Binding a loop-rich site on a HIT family protein

This site on a HIT family protein poses a problem of mixed chemistry. It is built mostly from loops, where prolines and aromatic rings lie among charged side chains and exposed backbone. A binder must cover the nonpolar patches while making up for the water it strips from their polar neighbours.

Target sequence: MYNHAPEPYDCPFCDVVRGTPRPLPYTQPEDIVLQNELVTAFISSCWWPNNPGHVVIVPNEHFENLYELPVHYGAAIHDVSRVIALTLKTVYSCEGVSTRQHNEPGGGQDVWHYHLQVFPRYVDDNLYMLTPERRTTTPEERRPYAERLRTSLANQQRL

Starting minibinder, 63 residues: MTAEEIEEKRQAAKDYIDYLYALSALGGDAFEEARRRIKDLMLNDPDPEVRRYATKAYSEAFY

In silico complex, binder last:
């Protein structure tokens, strides 16, 4: 079995894509930094200590995992990931970028909608060792990160 | 149990989940304790609406 979503599943990322009103302090429509016909990118609600403002990229339609993702969505996500990564380097002055994508519980997946995480990276930031040190965030603290990325993306004329 | 009493108990559980989520903003041990407790409610609470609410909270931040 490759699908693990409970029945029924109220998918949070589908809600983000649709702009559905969401309780505070959950992800809000203002956290979206880029949305096109196939893909939505938004500031993550959960931050690692040394990598604030990382971005989550999702397909606009509900595909649970890598195995179900149609190739043209994969291509669109890759293109957006490249744009987002370069934008992070400019806006956050980060020293590199890491991406992560997990499938099934054994692969570390906890939300049953395909998502690619894009992290700004800094020398000695210990991203992989600091997962236990994560925290949730508020809309107010996410807002300046979303606004900075949106402004930079608008200057590139990519929306 | 009356419908009103069921809804009051259900609302108290939702309020508790909101509290745990707010604790997760402190990070570290508080984040991990909130995660474990929300996950337990998601998997084990007898009320399916509480399980659904806990699932939504869990999925918001623990990915």
């Amino acid at each position: 079995m490759y699908n693990h979503a409970p029945e029924p599943y109220d998918c949070p990322f589908c809600d983000v894509v649709r702009g559905t009103p969401r309780p505070l302090p959950y992800t809000q429509p203002e956290d979206i930094v880029l949305q096109n016909e196939l893909v939505t990118a938004f500031i993550s609600s959960c931050w690692w200590p040394n990598n604030p403002g990382h971005v989550v990229i999702v397909p606009n339609e509900h595909f649970e995992n890598l195995y179900e993702l149609p190739v043209h969505y994969g291509a669109a996500i890759h293109d957006v990931s490249r744009v987002i990564a370069l934008t992070l380097k400019t806006v956050y002055s980060c020293e590199g970028v890491s991406t992560r994508q997990h499938n099934e519980p054994g692969g570390g997946q906890d939300v049953w909608h395909y998502h690619l995480q894009v992290f700004p990276r800094y020398v000695d930031d210990n991203l992989y060792m600091l997962t236990p040190e994560r925290r949730t965030t508020t809309p107010e603290e996410r807002r300046p990160y979303a606004e900075r990325l949106r402004t930079s993306l608008a200057n590139q004329q990519r929306l | 149990m009356t419908a009103e009493e069921i809804e009051e108990k259900r609302q108290a559980a939702k309020d508790y989940i909101d509290y745990l989520y707010a604790l997760s903003a402190l990070g570290g041990d508080a984040f991990e304790e909130a995660r474990r407790r929300i996950k337990d409610l998601m998997l084990n609470d007898p009320d399916p609406e509480v399980r659904r609410y806990a699932t939504k909270a869990y999925s918001e931040a623990f990915y």

All structures and effects on binding described here are computed, not measured. Initially, binder helix 1 meets target Pro25, Tyr26 and Thr136, helix 2 lies against target Cys46, Arg134 and Arg135, and helix 3 and the tail reach target Pro12, Arg22 and Val111. Each round mutates the running best binder, and its mutations carry forward only where stated.

Round 1. Glu60→Val and Ala61→Phe alter helix 3. The glutamate forms a salt bridge with target Arg22 and hydrogen bonds with Thr27, while the alanine rests on target Thr136. Predicted affinity decreases sharply, and no reliable binding mode emerges. Losing the carboxylate, crowding the alanine's space, or both could be responsible.

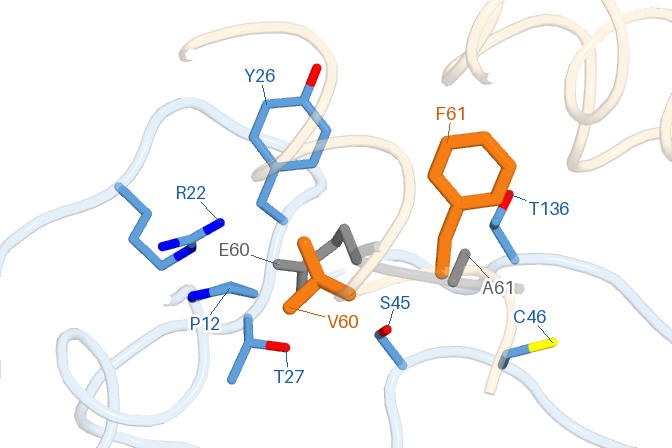
Glu60→Val and Ala61→Phe near target Arg22, Thr27 and Thr136, with old side chains gray, new ones orange and target residues blue. Throughout, dashed lines are the polar contacts of just the one model drawn; the text goes by what most predictions agree on, which may be fewer bonds.

Round 2. Gly28→Met changes a loop residue grazing target Pro132 to Arg134. In helix 3, Lys56→Leu replaces the salt-bridge partner of target Asp15, and Ala57→Lys a residue skimming target Tyr26. The combination is predicted to be very damaging. The binder cannot be placed with confidence, so the cause remains open.

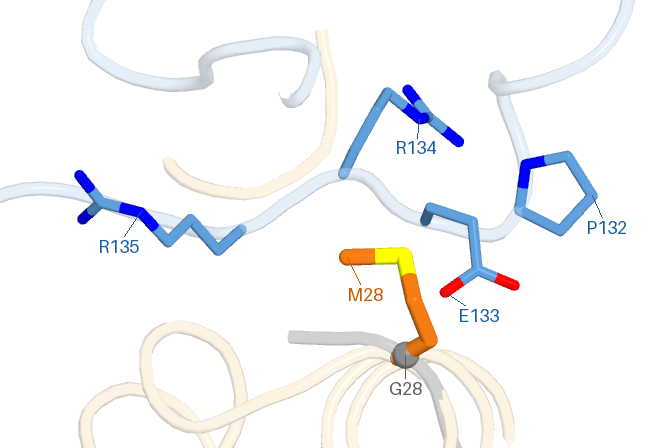
Gly28→Met overlaid on the earlier pose, beside target Pro132, Glu133 and Arg134.

Round 3. Glu32→Phe changes a helix 2 residue brushing target Pro132, and Ser59→Gln a helix 3 residue seated against target Pro12 and Val111. The modelled interface deteriorates severely, leaving the pose uncertain. Glutamine may be too long for the serine's niche, though phenylalanine could also be at fault.

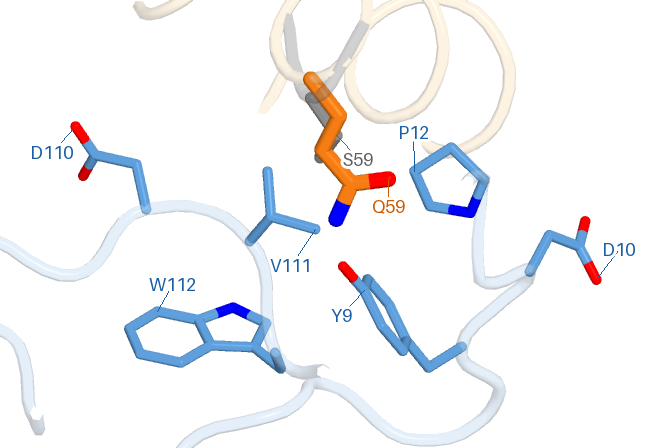
Ser59→Gln overlaid on the earlier pose, near target Tyr9, Pro12 and Val111.

Round 4. Glu32→Gln neutralises the acid near target Pro132. Tyr63→His shrinks the terminal ring, which touches target Phe13, Val56, Val111, His115 and Gln117 and hydrogen bonds to Ser44 and Ser45. Predicted affinity increases, and both mutations enter the running best. Gln32 bonds to the backbone of target Pro132, while His63 keeps target Phe13 and Ser44. Binder Arg35 also pairs with target Asp110. An amide can donate to a backbone carbonyl as a carboxylate cannot, which may help, but neither mutation is tested alone.

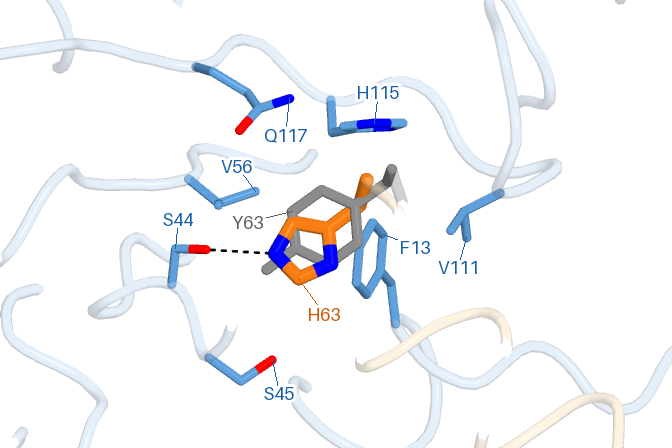
Tyr63→His among target Phe13, Ser44 and Val111.

Round 5. Phe31→Asn replaces the helix 2 ring lying on target Cys46, Arg134 and Arg135, and Thr55→Ser trims a helix 3 contact with target Tyr9. This pair is expected to hurt badly. No dependable pose remains, plausibly because both mutations remove nonpolar surface.

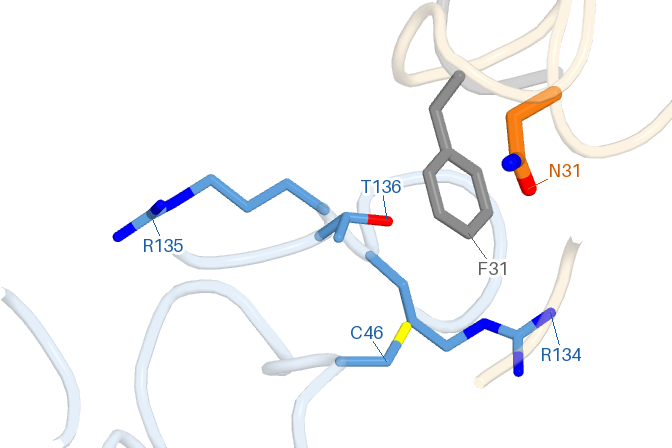
Phe31→Asn beside target Cys46, Arg134 and Arg135.

Round 6. Phe31→Ile puts a branched chain at that same patch, and Phe62→Tyr adds a hydroxyl to a tail residue lightly touching target Asp110, Val111 and Arg134. The modelled interaction gets much weaker, and the binder's placement is doubtful. Hydrophobicity alone may not suffice at position 31, although the tyrosine confounds that reading.

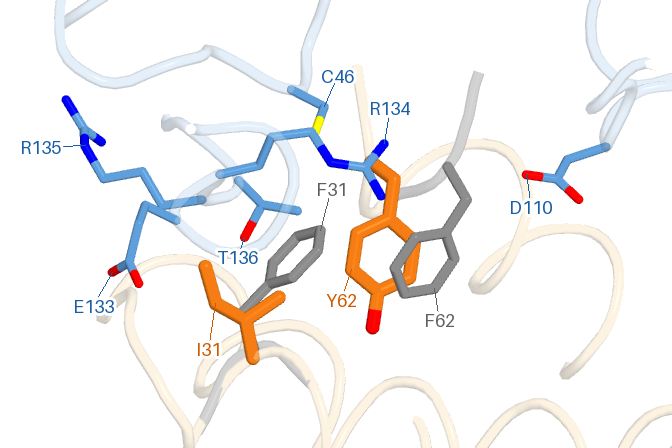
Phe31→Ile and Phe62→Tyr overlaid on the earlier pose, near target Cys46, Asp110 and Arg134.

Round 7. Leu26→Lys, Arg35→Lys and Lys56→Tyr change one residue per helix. Leu26 has no steady partner, Arg35 pairs with target Asp110, and Lys56 now rests on target Asp10. The modelled interface improves, and all three are kept. Lys26 stays out of contact and Lys35 loses the salt bridge, but Tyr56 spreads over target Asp10, Pro12 and Tyr26 and hydrogen bonds to Asp15 and Arg22. A ring whose hydroxyl both donates and accepts seems suited to this mixed patch, though its contribution is not isolated.

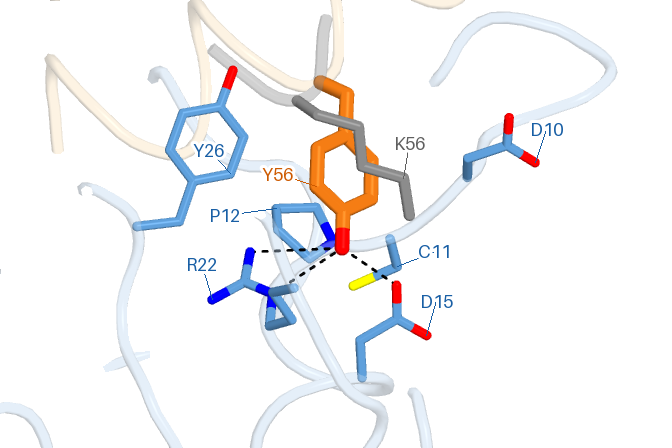
Lys56→Tyr among target Asp10, Pro12, Asp15 and Arg22.

Round 8. Leu43→Arg changes a helix 2 residue with no lasting target contact, and Ala57→Val enlarges one at the edge of target Tyr26. The pair is predicted to be advantageous and joins the running best. Neither residue gains contacts, but binder Tyr53 now bonds to target Tyr26, and binder Tyr56 reaches target Cys11. The benefit may therefore be indirect.

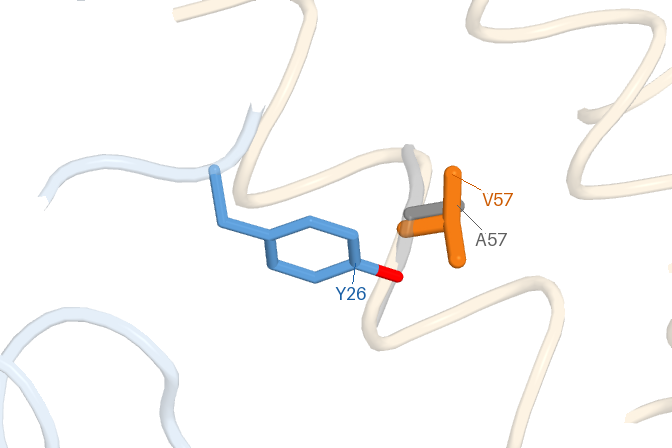
Ala57→Val beside target Tyr26.

Round 9. Ala25→Tyr enlarges a helix 1 residue whose backbone bonds to target Thr136, and Glu60→Asp shortens the acid facing target Arg22 and Thr27. Predicted affinity decreases greatly. Yet Asp60 keeps those partners, and Tyr25 adds packing on target Pro25 and Thr136 to Thr138. Binder Tyr56 slips off target Cys11 and Tyr26, but the contacts hardly explain so large a loss.

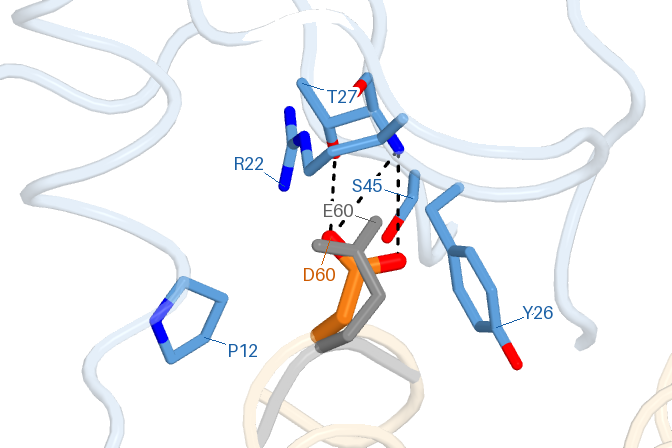
Glu60→Asp near target Arg22, Thr27 and Ser45.

Round 10. Arg43→Leu and Tyr56→Lys restore two starting residues, one out of contact and one where the ring spans target Asp10 to Tyr26. The modelled interaction becomes far weaker. Lys56 forms salt bridges with target Asp10 and Asp15 but sits near positive Arg22, and binder Arg52 loses its bridge to target Asp10. Together with round 7, this suggests a neutral ring fits better than a cation, although position 43 may contribute.

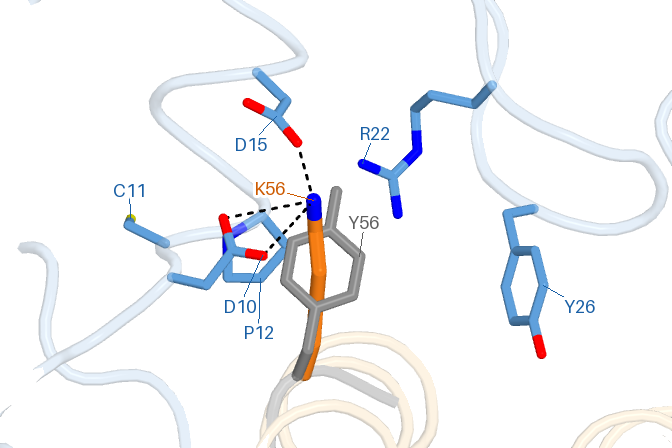
Tyr56→Lys among target Asp10, Asp15 and Arg22.

Round 11. Ser24→Gln and Ala25→His enlarge two helix 1 residues that hydrogen bond to target Thr136. The result is a large decrease in predicted affinity. Both backbone bonds survive and His25 adds bonds to target Arg135 and Thr136, but the serine's side-chain bond disappears. So close a backbone approach probably favors small residues.

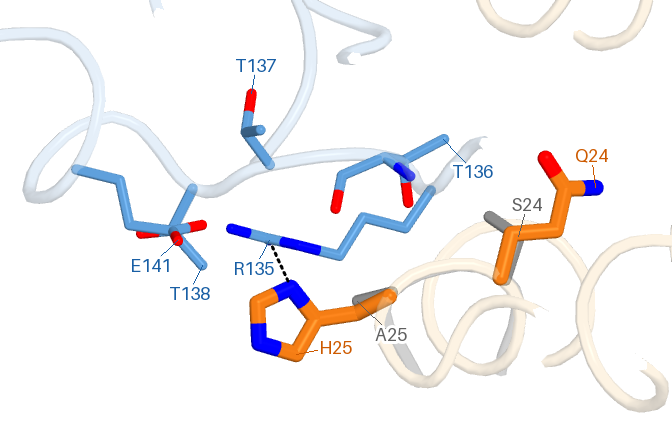
Ser24→Gln and Ala25→His beside target Arg135 and Thr136.

Round 12. Gly28→Trp, Glu60→Ser and His63→Leu replace the glycine near target Pro132, the acid paired with target Arg22 and the ring bonded to target Ser44. Together they are predicted to be severely damaging. There is no trustworthy pose to inspect, but lost polar bonds or a strained loop could account for it.

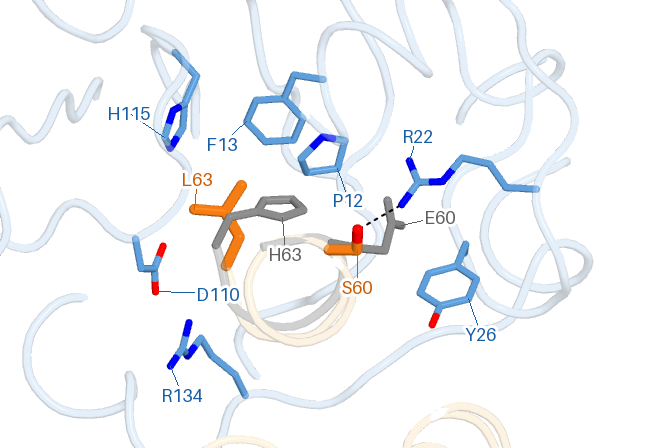
Glu60→Ser and His63→Leu near target Phe13, Arg22 and Tyr26.

Round 13. Glu60→Met and His63→Ala make the partners of target Arg22 and Ser44 nonpolar. The modelled interface deteriorates markedly. Met60 lies against target Pro12, Tyr26 and Thr27 without side-chain hydrogen bonds, and Ala63 gives up target Phe13 and Ser44. Packing alone seems a poor substitute here.

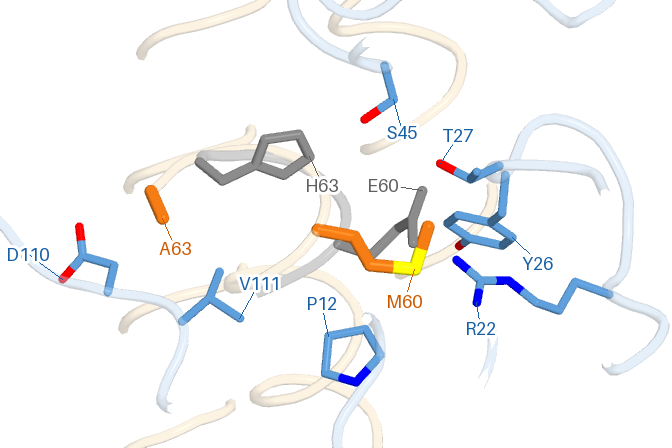
Glu60→Met and His63→Ala near target Arg22, Thr27 and Asp110.

Round 14. Gln32→Met replaces the amide bonded to target Pro132, and Glu60→Thr the acid linking target Arg22 and Thr27. These are expected to hurt, though less than the other combinations involving position 60. Met32 retains only packing, while Thr60 hydrogen bonds to target Arg22 but loses the salt bridge and Thr27. Either polar loss could explain the decline.

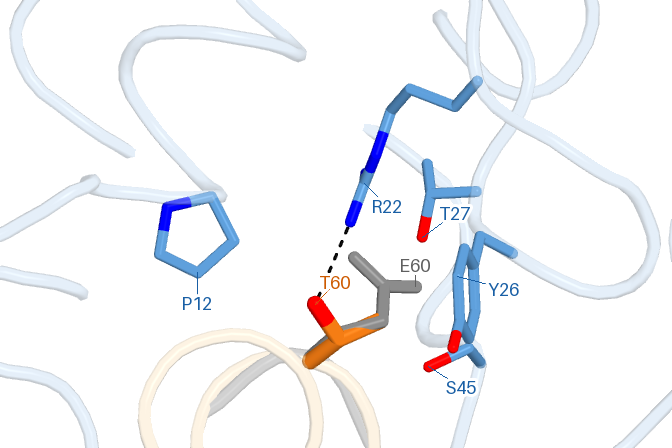
Glu60→Thr near target Arg22, Tyr26 and Thr27.

Round 15. Phe31→Tyr adds a hydroxyl to the ring on target Cys46 and Arg134, and His63→Gln replaces the ring on target Phe13 and Val111. Predicted affinity falls steeply. Tyr31 gains a hydrogen bond to target Arg134 and Gln63 one to target Ser45, while packing is lost between position 63 and target Val111, and on target Pro132 and Cys11. The new bonds may not repay the cost of burying polar groups.

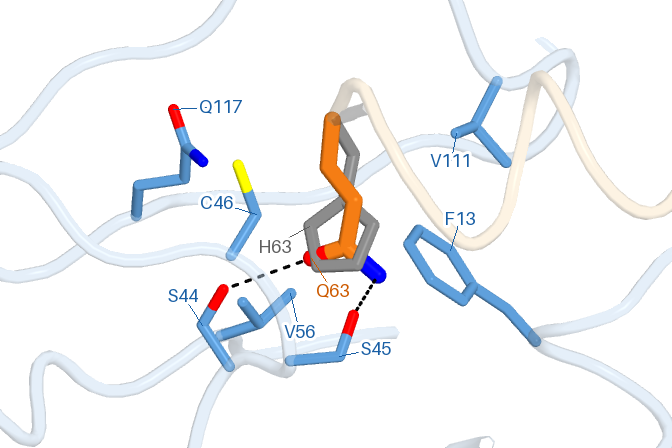
His63→Gln among target Phe13, Ser44, Ser45 and Val111.

Round 16. Tyr21→Gly removes the helix 1 ring covering target Pro25, Tyr26 and Thr136, while Phe62→Tyr alters a glancing contact with target Cys46, Asp110 and Arg134. The modelled interaction weakens drastically, with no convincing pose. Glycine probably costs both packing and helix stability, but Tyr62 also features in the decline in round 6.

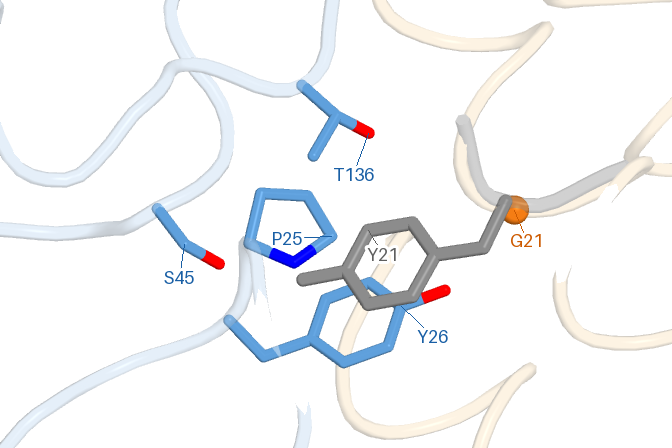
Tyr21→Gly beside target Pro25, Tyr26 and Thr136.

The best design overall comes from round 8, with predicted affinity far above the start. It carries Leu26→Lys, Glu32→Gln, Arg35→Lys, Leu43→Arg, Lys56→Tyr, Ala57→Val and Tyr63→His.

Final sequence: MTAEEIEEKRQAAKDYIDYLYALSAKGGDAFQEAKRRIKDLMRNDPDPEVRRYATYVYSEAFH

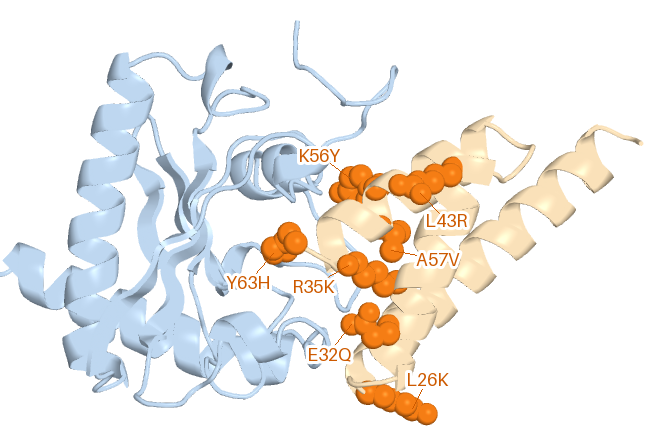
The final complex, with the target pale blue, the binder pale orange and side chains that differ from the start as orange spheres.

Because mutations always come in groups, preferences at single positions are inferences. On helix 3 and the tail, the predictions favor side chains that both pack and hydrogen bond: tyrosine at 56 for target Asp15 and Arg22, glutamate at 60 for target Arg22 and Thr27, and histidine at 63 for target Phe13 and Ser44. Elsewhere they favor tyrosine at 21 over target Pro25 and Tyr26, phenylalanine at 31 against target Cys46 and Arg134, and an amide at 32 for the backbone of target Pro132.

They disfavor bulk at binder positions 24, 25, 28, 59 and 61, lysine at 56, an added hydroxyl at 31 or 62, and every tested replacement of Glu60, even aspartate. At this site, an extra hydrogen bond or salt bridge does not by itself raise predicted affinity.